A phenylalanine on one helix of the target, a HigA family addiction module antidote protein from Aurantimonadaceae, lies beneath two hydrophobic side chains of the starting nanobody's CDR3 loop. Every structure and binding effect described here is a computed prediction, and none is measured in a laboratory.

Target: MPSFARPIHPGEYLREEYLVPLGLSAGSLARRLSLPRTRIERIVKKEVGISSDTALRLGRYFGTRQQFWTNFQHAYELETGARTLAGELEAITPRSEEQGAA

Starting nanobody: QVQLVESGGGSVQAGGSLRLSCAASGYTSSIKQYGWFRQAPGKEREGVAALDLRDGRTYYADSVKGRFTVSLDNAKNTVYLQMNSLKPEDTALYYCAAVNAPLGGIINPLLMDYWGQGTQVTVSA

Computed backbone of the complex, before any changes:
């Protein structure tokens, strides 16, 4: 399914596309990134997002471009935000649709 | 550095077929996934299809599933999008994109590393 069907948390992506195929545990990855075990555990459990600090370390370790993990986090936040804020966003009139005359 | 060049766009009547090509050049050994995207006038760019190079799996948006097929010719470093049973709603500028990470079928413009310039597909009623 394309990501547009449901948002994919970056921690789920990290677990399913990197940790599982490579046989890495969250603890093993945390050691390689010089981070506390709990930082990676919470990410893969989808309890927190990926900070820029963690994103840079992931990019270095896995060889993705520098912005990849931050862009993933941003895409996730926009997708979930659009769903949770839909009613509030609909109540905002775009400036271009504001009618003053005629 | 990777360059992507699309071709094969054109005009066709509803029910017709087109095959788009995306020739990749440069450091293509780093590519882990190709994607096809499209953008209709006044709309946001949307994902259409993806090919994961690790396992050869293909993924499709619900709106094109069963009608479009993505494939790769490794010898030519060329990705194809076969589009059958075309509808006026398929009219858009079609883009080839590539990423250096395995996305597992995630098709999101923010995640792509490289983009082509696009090729126009117009489907008349």
């Amino acid at each position: 399914m394309p990501s547009f069907a449901r948002p994919i948390h970056p921690g789920e992506y990290l677990r399913e596309e990197y940790l599982v195929p490579l046989g890495l545990s969250a603890g093993s990855l945390a050691r390689r990134l010089s981070l506390p075990r709990t930082r990676i555990e919470r990410i893969v459990k989808k309890e927190v997002g990926i900070s820029s600090d963690t994103a840079l370390r992931l990019g270095r370790y896995f060889g993705t471009r520098q912005q990849f993990w931050t862009n993933f986090q941003h895409a996730y936040e926009l997708e979930t935000g659009a769903r949770t804020l839909a009613g509030e966003l609909e109540a905002i009139t775009p400036r271009s649709e504001e009618q003053g005359a005629a | 550095q990777v360059q992507l060049v699309e071709s094969g766009g054109g005009s066709v009547q509803a029910g017709g077929s087109l095959r788009l090509s995306c020739a990749a050049s440069g450091y293509t050994s780093s590519i882990k996934q190709y994607g096809w995207f499209r953008q209709a006038p006044g709309k946001e760019r949307e994902g259409v299809a993806a090919l994961d190079l690790r396992d050869g799996r293909t993924y499709y948006a619900d709106s094109v599933k069963g009608r479009f097929t993505v494939s790769l010719d490794n010898a030519k470093n060329t990705v194809y999008l076969q589009m059958n049973s075309l509808k006026p709603e398929d009219t858009a500028l079609y883009y080839c994109a590539a990423v250096n990470a395995p996305l597992g079928g995630i098709i999101n413009p923010l995640l792509m590393d490289y983009w082509g310039q696009g090729t126009q597909v117009t489907v008349s009623a």

Both chains are numbered sequentially, without an antibody numbering scheme. Each candidate is built on and compared with the incumbent, the best design so far.

What does A101P + N108T + M112L do? In the binder's CDR3, Ala101 rests on target Phe68, Asn108 brushes target Ala75 and Glu79, and Met112 grazes target Arg65.

Prediction: The mutations are predicted to impair binding severely, leaving no reliable pose. Proline may constrain the loop awkwardly, though its effect is not isolated.

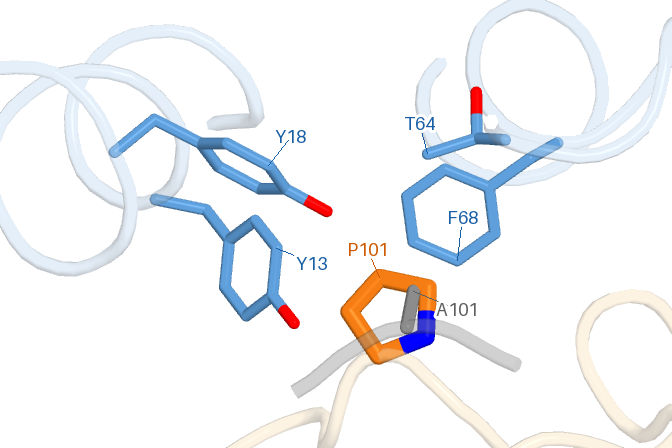
A101P is shown near target Tyr13, Tyr18 and Phe68, with the old side chain gray, the new one orange and target residues blue. These views use one predicted model apiece and draw its polar contacts as dashes; the description keeps to bonds found in a majority of the models.

How does R54K + L111G fare? Binder Arg54, in CDR2, forms a salt bridge with target Glu17, while binder Leu111 lies against target Phe68, Asn71 and Phe72.

Prediction: This pair is predicted to be very damaging, and the binder has no clear placement. Lysine keeps the charge, so the likelier cause is glycine's removal of a hydrophobic contact.

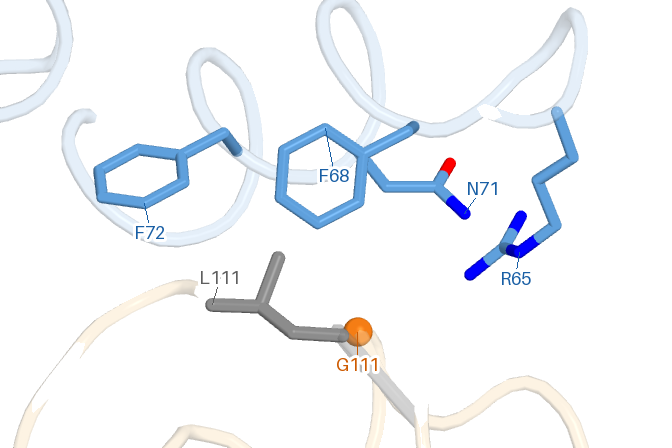
L111G, overlaid on the incumbent's pose, is shown with target Phe68, Asn71 and Phe72.

What about N108T + P109E? Binder Asn108 only skims target Ala75 and Glu79, and binder Pro109 has no lasting contact.

Prediction: The candidate is predicted to be harmful. Thr108 settles against target Ala75, and Glu109 finds no steady partner. These contacts do not explain the loss, which may reflect losing proline's rigidity.

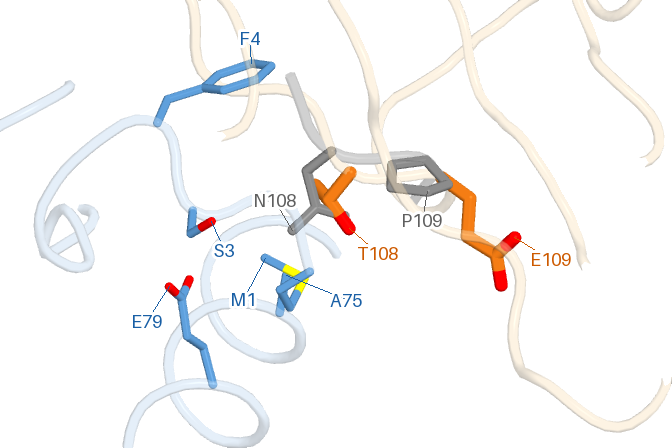
N108T + P109E is shown with target Ser3, Phe4, Ala75 and Glu79.

What follows from N108H + L111F? Binder Asn108 is at the fringe, by target Ala75 and Glu79, whereas binder Leu111 covers target Phe68, Asn71 and Phe72.

Prediction: Binding is predicted to be greatly impaired, with no trustworthy pose. Phenylalanine preserves hydrophobicity, but its ring may fit poorly in leucine's place. The histidine could also contribute.

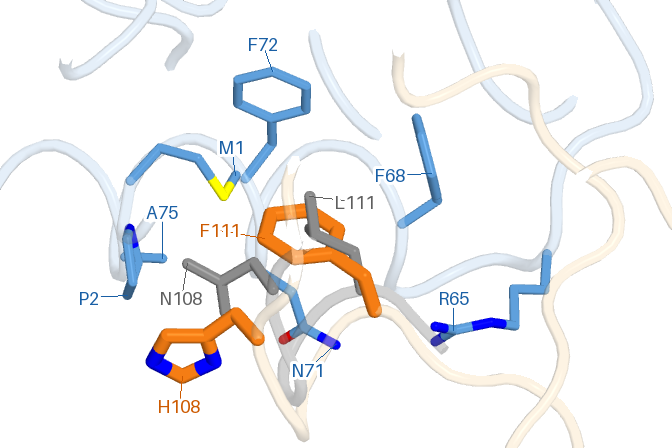
N108H + L111F is shown with target Phe68, Asn71, Phe72 and Ala75.

How does the binder take P102V + L103E? Its Pro102 touches target Tyr18 and makes a backbone hydrogen bond to target Tyr13. Its Leu103 lies on target Tyr13 and Phe68.

Prediction: These mutations are predicted to be highly damaging, and the pose becomes uncertain. A carboxylate probably suits this aromatic patch poorly, and valine may loosen the backbone.

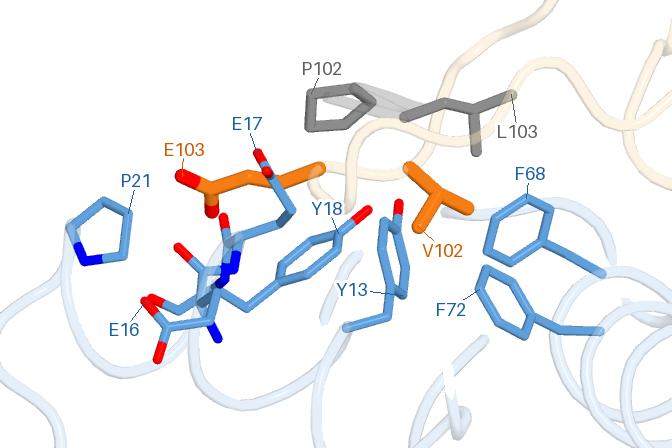
P102V + L103E, overlaid on the incumbent's pose, is shown with target Tyr13, Tyr18 and Phe68.

What comes of I106F + D113E? Binder Ile106 contacts target Ser3, Ile8 and Phe72, and binder Asp113 forms a salt bridge with target Arg65.

Prediction: The pair is predicted to improve binding and becomes the incumbent. Phe106 reaches target Pro7, Ile8, Phe72, Ala75 and Glu79, while Glu113 keeps the salt bridge. Binder Gly105 gains a backbone hydrogen bond with target Ala5, although binder Pro102 leaves target Tyr18 and binder Leu103 leaves target Phe68. The ring plausibly fills the space between the target's N-terminal loop and helix better, but the two mutations are not tested separately.

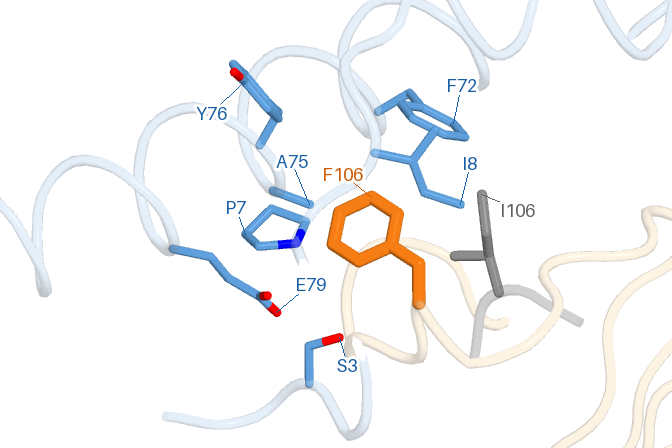
I106F is shown with target Pro7, Ile8, Phe72, Ala75 and Glu79.

Where does Q33L + N108S lead? Binder Gln33, in CDR1, has no steady contact. Binder Asn108 now leans on target Ala75 and hydrogen-bonds to target Glu79.

Prediction: This candidate is predicted to be advantageous, and both mutations carry forward. Leu33 makes no lasting contact, and Ser108 gives up the hydrogen bond, merely brushing target Ala75. The contacts do not account for the gain.

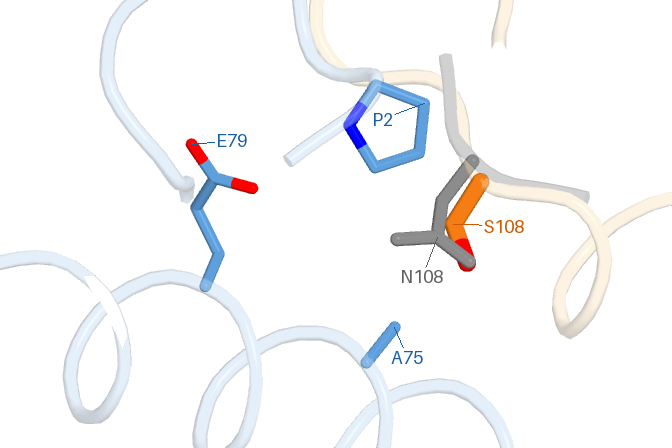
N108S is shown with target Pro2, Ala75 and Glu79.

What is the effect of P102F + I107H + M112E? Binder Pro102 hydrogen-bonds through its backbone to target Tyr13, binder Ile107 rests on target Phe4, and binder Met112 grazes target Arg65.

Prediction: The trio is predicted to be very harmful, yielding no dependable pose. Losing proline's constraint or putting a polar ring against target Phe4 could each be responsible.

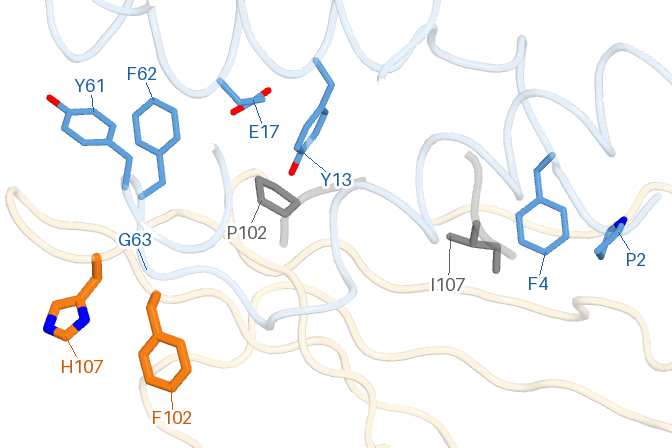
P102F + I107H, overlaid on the incumbent's pose, is shown with target Phe4, Tyr13 and Glu17.

What happens with G105R + L110Q + L111A? Binder Gly105 makes backbone hydrogen bonds with target Ser3, Phe4 and Ala5. Binder Leu110 contacts target His74 and Ala75, with its backbone bonded to target Asn71, and binder Leu111 touches target Phe72 and Ala75.

Prediction: The set is predicted to impair binding sharply, and no convincing pose emerges. Replacing both leucines likely strips hydrophobic cover from the helix, while arginine may crowd the backbone pairing.

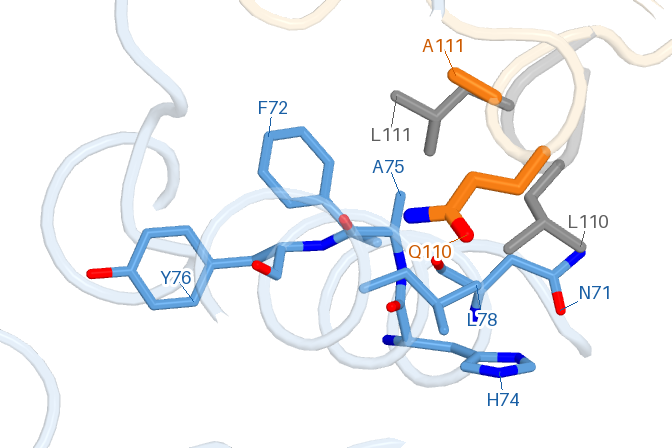
L110Q + L111A, overlaid on the incumbent's pose, is shown with target Asn71, Phe72, His74 and Ala75.

How does P109S + L110F + L111V compare? Binder Pro109 skims target Pro2, and binder Leu110 and Leu111 together cover target Phe72, His74 and Ala75.

Prediction: It is predicted to be strongly damaging. Ser109 has no steady contact, Phe110 trades target His74 for Leu78, and Val111 meets target Phe68, Asn71 and Phe72. Despite some new contacts, binder Gly105 loses its bond to target Ala5 and binder Leu103 leaves target Tyr13, suggesting that the reshaped loop sits less well.

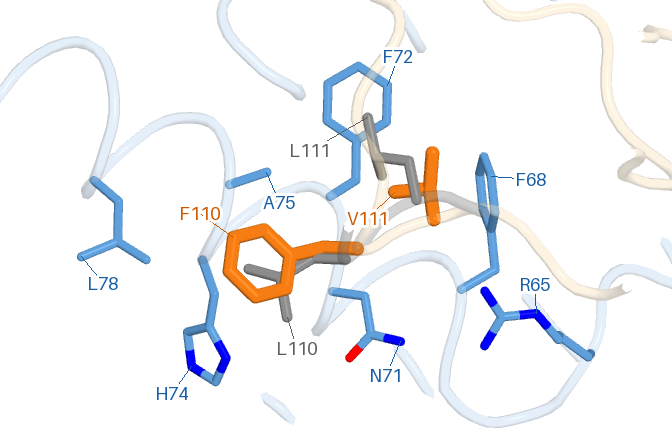
L110F + L111V is shown with target Phe68, Asn71, Phe72, Ala75 and Leu78.

What does G105P + L110V bring? Binder Gly105 pairs with the backbone of target Phe4 and Ala5, and binder Leu110 lies over target His74 and Ala75.

Prediction: Binding is predicted to be heavily impaired. Pro105 touches target Phe4 and Ala5 without the hydrogen bonds, consistent with proline's missing amide hydrogen. Val110 retains only the backbone bond to target Asn71, and binder Phe106 loses target Pro7, Phe72 and Ala75. Both sides of the loop's grip appear to loosen.

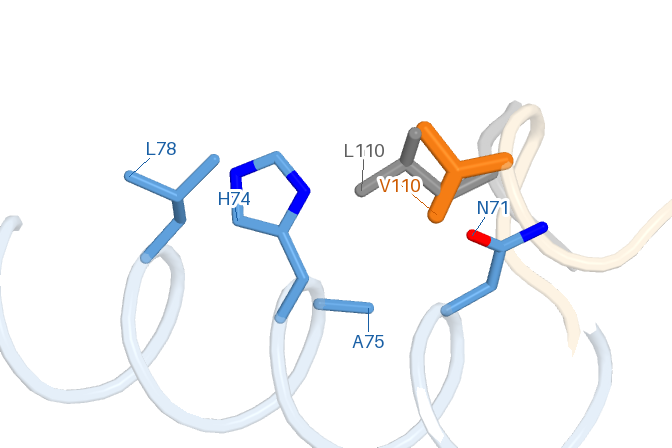
L110V is shown with target Asn71, His74, Ala75 and Leu78.

And Y59L + L111F? Binder Tyr59, in CDR2, rests on target Phe4, and binder Leu111 on target Phe72 and Ala75.

Prediction: The pair is predicted to be very harmful. The pose shifts, with Leu59 touching target Pro2, Ser3 and Phe4, and Phe111 keeping only target Phe72. Binder Arg57 gains a salt bridge to target Glu17, but binder Phe106 loses target Phe72. The new ring may displace it, a further hint that phenylalanine fits badly at 111.

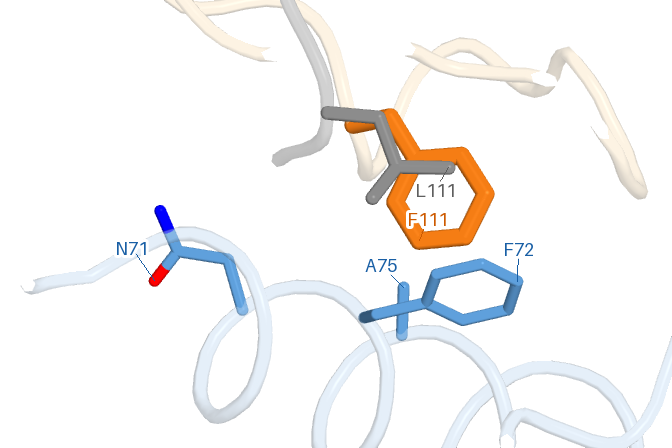
L111F is shown with target Asn71, Phe72 and Ala75.

What results from A50L + R54H? In the binder's CDR2, Ala50 brushes target Phe4 and Arg54 pairs with target Glu17.

Prediction: These mutations are predicted to impair binding. Neither new residue holds a steady contact, and binder Gly105 loses its bond to target Ala5. Histidine, shorter and mostly neutral, probably cannot replace arginine's salt bridge.

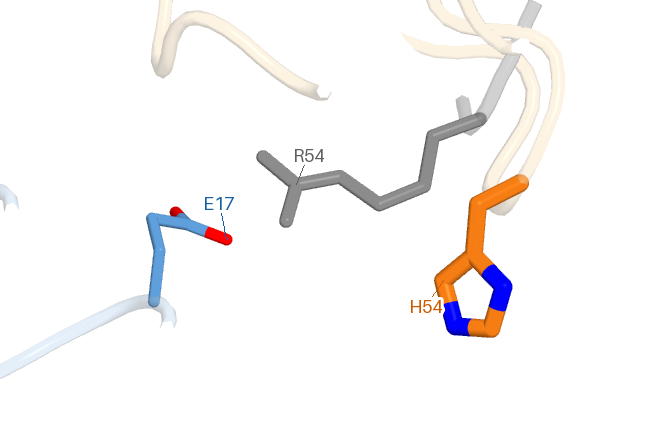
R54H is shown with target Glu17.

How does P102Q + L103Y + L111A turn out? Binder Pro102 and Leu103 both engage target Tyr13, while binder Leu111 contacts target Phe72 and Ala75.

Prediction: The combination is predicted to be severely damaging, with the pose left unresolved. Alanine may leave a gap over target Phe72, though the other mutations could disturb the loop too.

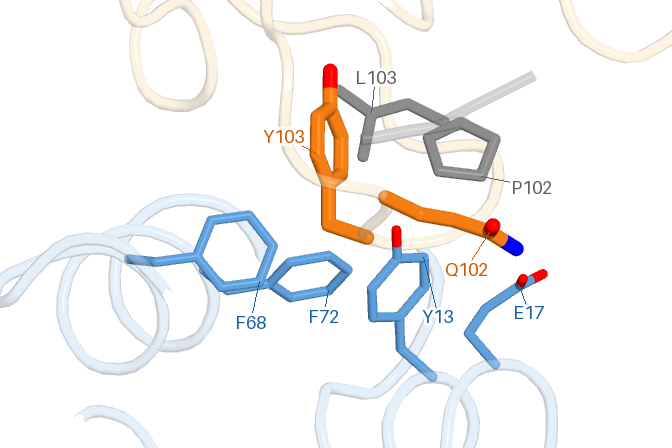
P102Q + L103Y, overlaid on the incumbent's pose, is shown with target Tyr13, Glu17, Phe68 and Phe72.

What does D55G + V99T + I107V change? Binder Asp55 in CDR2 and Val99 in CDR3 have no steady contacts, and binder Ile107 lies on target Phe4.

Prediction: The candidate is predicted to be helpful and takes over as incumbent. Gly55 and Thr99 still make no lasting contact, and Val107 stays on target Phe4. Binder Ala50 now meets that ring in place of binder Ala61, and binder Leu111 adds target Asn71, while binder Leu103 leaves target Tyr13. The smaller valine may let target Phe4 settle better, but no mutation can take sole credit.

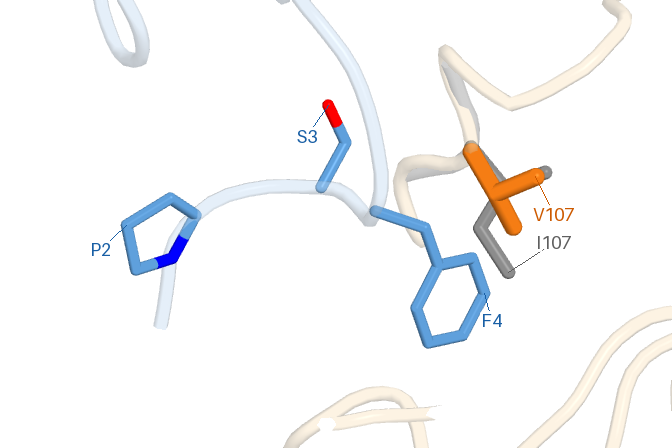
I107V is shown with target Pro2, Ser3 and Phe4.

What about Y59R + F106L + E113D? Binder Tyr59 touches target Phe4, binder Phe106 spans target Pro7, Ile8, Phe72, Ala75, Tyr76 and Glu79, and binder Glu113 pairs with target Arg65.

Prediction: This set is predicted to impair binding drastically, giving no credible pose. Aspartate forms the same salt bridge in the starting design, so the two lost aromatic rings are the likelier cause.

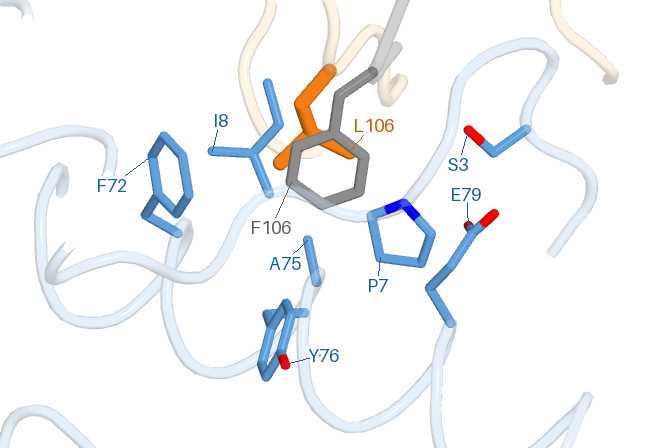
F106L is shown with target Pro7, Ile8, Phe72, Ala75, Tyr76 and Glu79.

How does A101L + L110D perform? Binder Ala101 sits against target Phe68. Binder Leu110 covers target His74 and Ala75, and its backbone bonds to target Asn71.

Prediction: The two are predicted to be highly harmful, and the binder's placement is uncertain. Leucine may be too bulky at 101, and aspartate puts a charge where a nonpolar side chain lay.

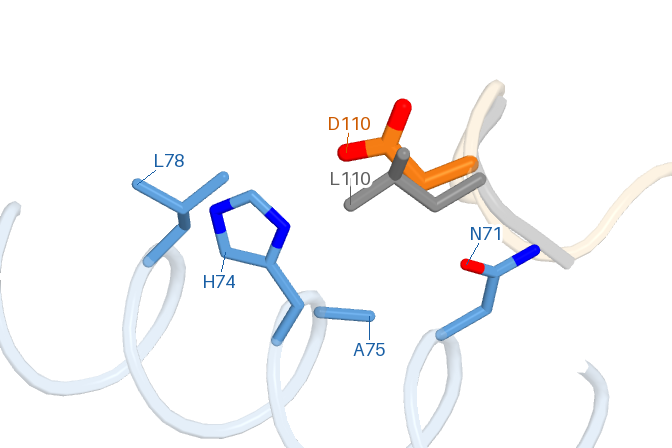
L110D, overlaid on the incumbent's pose, is shown with target Asn71, His74, Ala75 and Leu78.

What follows from R54W + Y59P + P102I? Binder Arg54 forms its salt bridge with target Glu17, which binder Pro102 now also touches, and binder Tyr59 rests on target Phe4.

Prediction: The mutations are predicted to be very damaging, and no reliable pose remains. Tryptophan cannot supply the charge, and proline may distort the strand at 59, but their effects cannot be separated from that of P102I.

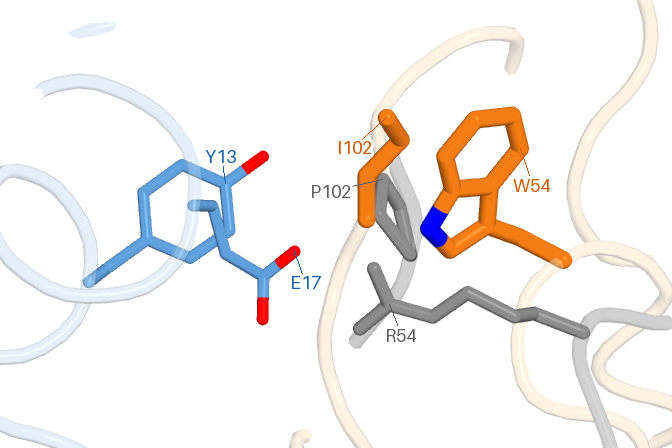
R54W + P102I is shown with target Tyr13 and Glu17.

The best design overall carries Q33L + D55G + V99T + I106F + I107V + N108S + D113E. It has a confidently modelled interface and is predicted to bind far better than the start.

Final nanobody: QVQLVESGGGSVQAGGSLRLSCAASGYTSSIKLYGWFRQAPGKEREGVAALDLRGGRTYYADSVKGRFTVSLDNAKNTVYLQMNSLKPEDTALYYCAATNAPLGGFVSPLLMEYWGQGTQVTVSA

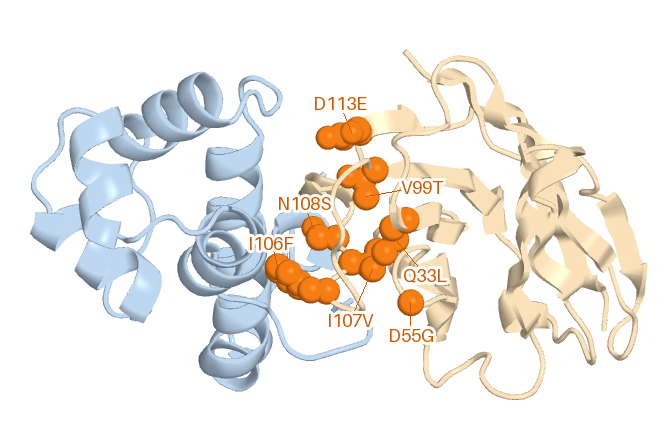
The whole final complex is shown with the target pale blue, the binder pale orange and side chains that differ from the start as orange spheres.

For this target, the predictions favor a largely hydrophobic CDR3 flanked by salt bridges. Binder Phe106 fits among target Pro7, Ile8, Phe72, Ala75 and Tyr76, while leucines at binder positions 103, 110 and 111 cover the helix around target Phe72 and Ala75. Binder Gly105 pairs with the backbone of target Phe4 and Ala5, and binder Ala50, Tyr59 and Val107 surround the Phe4 ring. Small binder Ala101 suits target Phe68. At the edges, binder Arg54 meets target Glu17, and an acidic residue at binder position 113 meets target Arg65.

The predictions disfavor shrinking or enlarging binder Leu111, putting charge at binder positions 103 or 110, and replacing binder Arg54, Pro102 or Gly105. Because every candidate combines mutations, these preferences for individual positions remain inferences.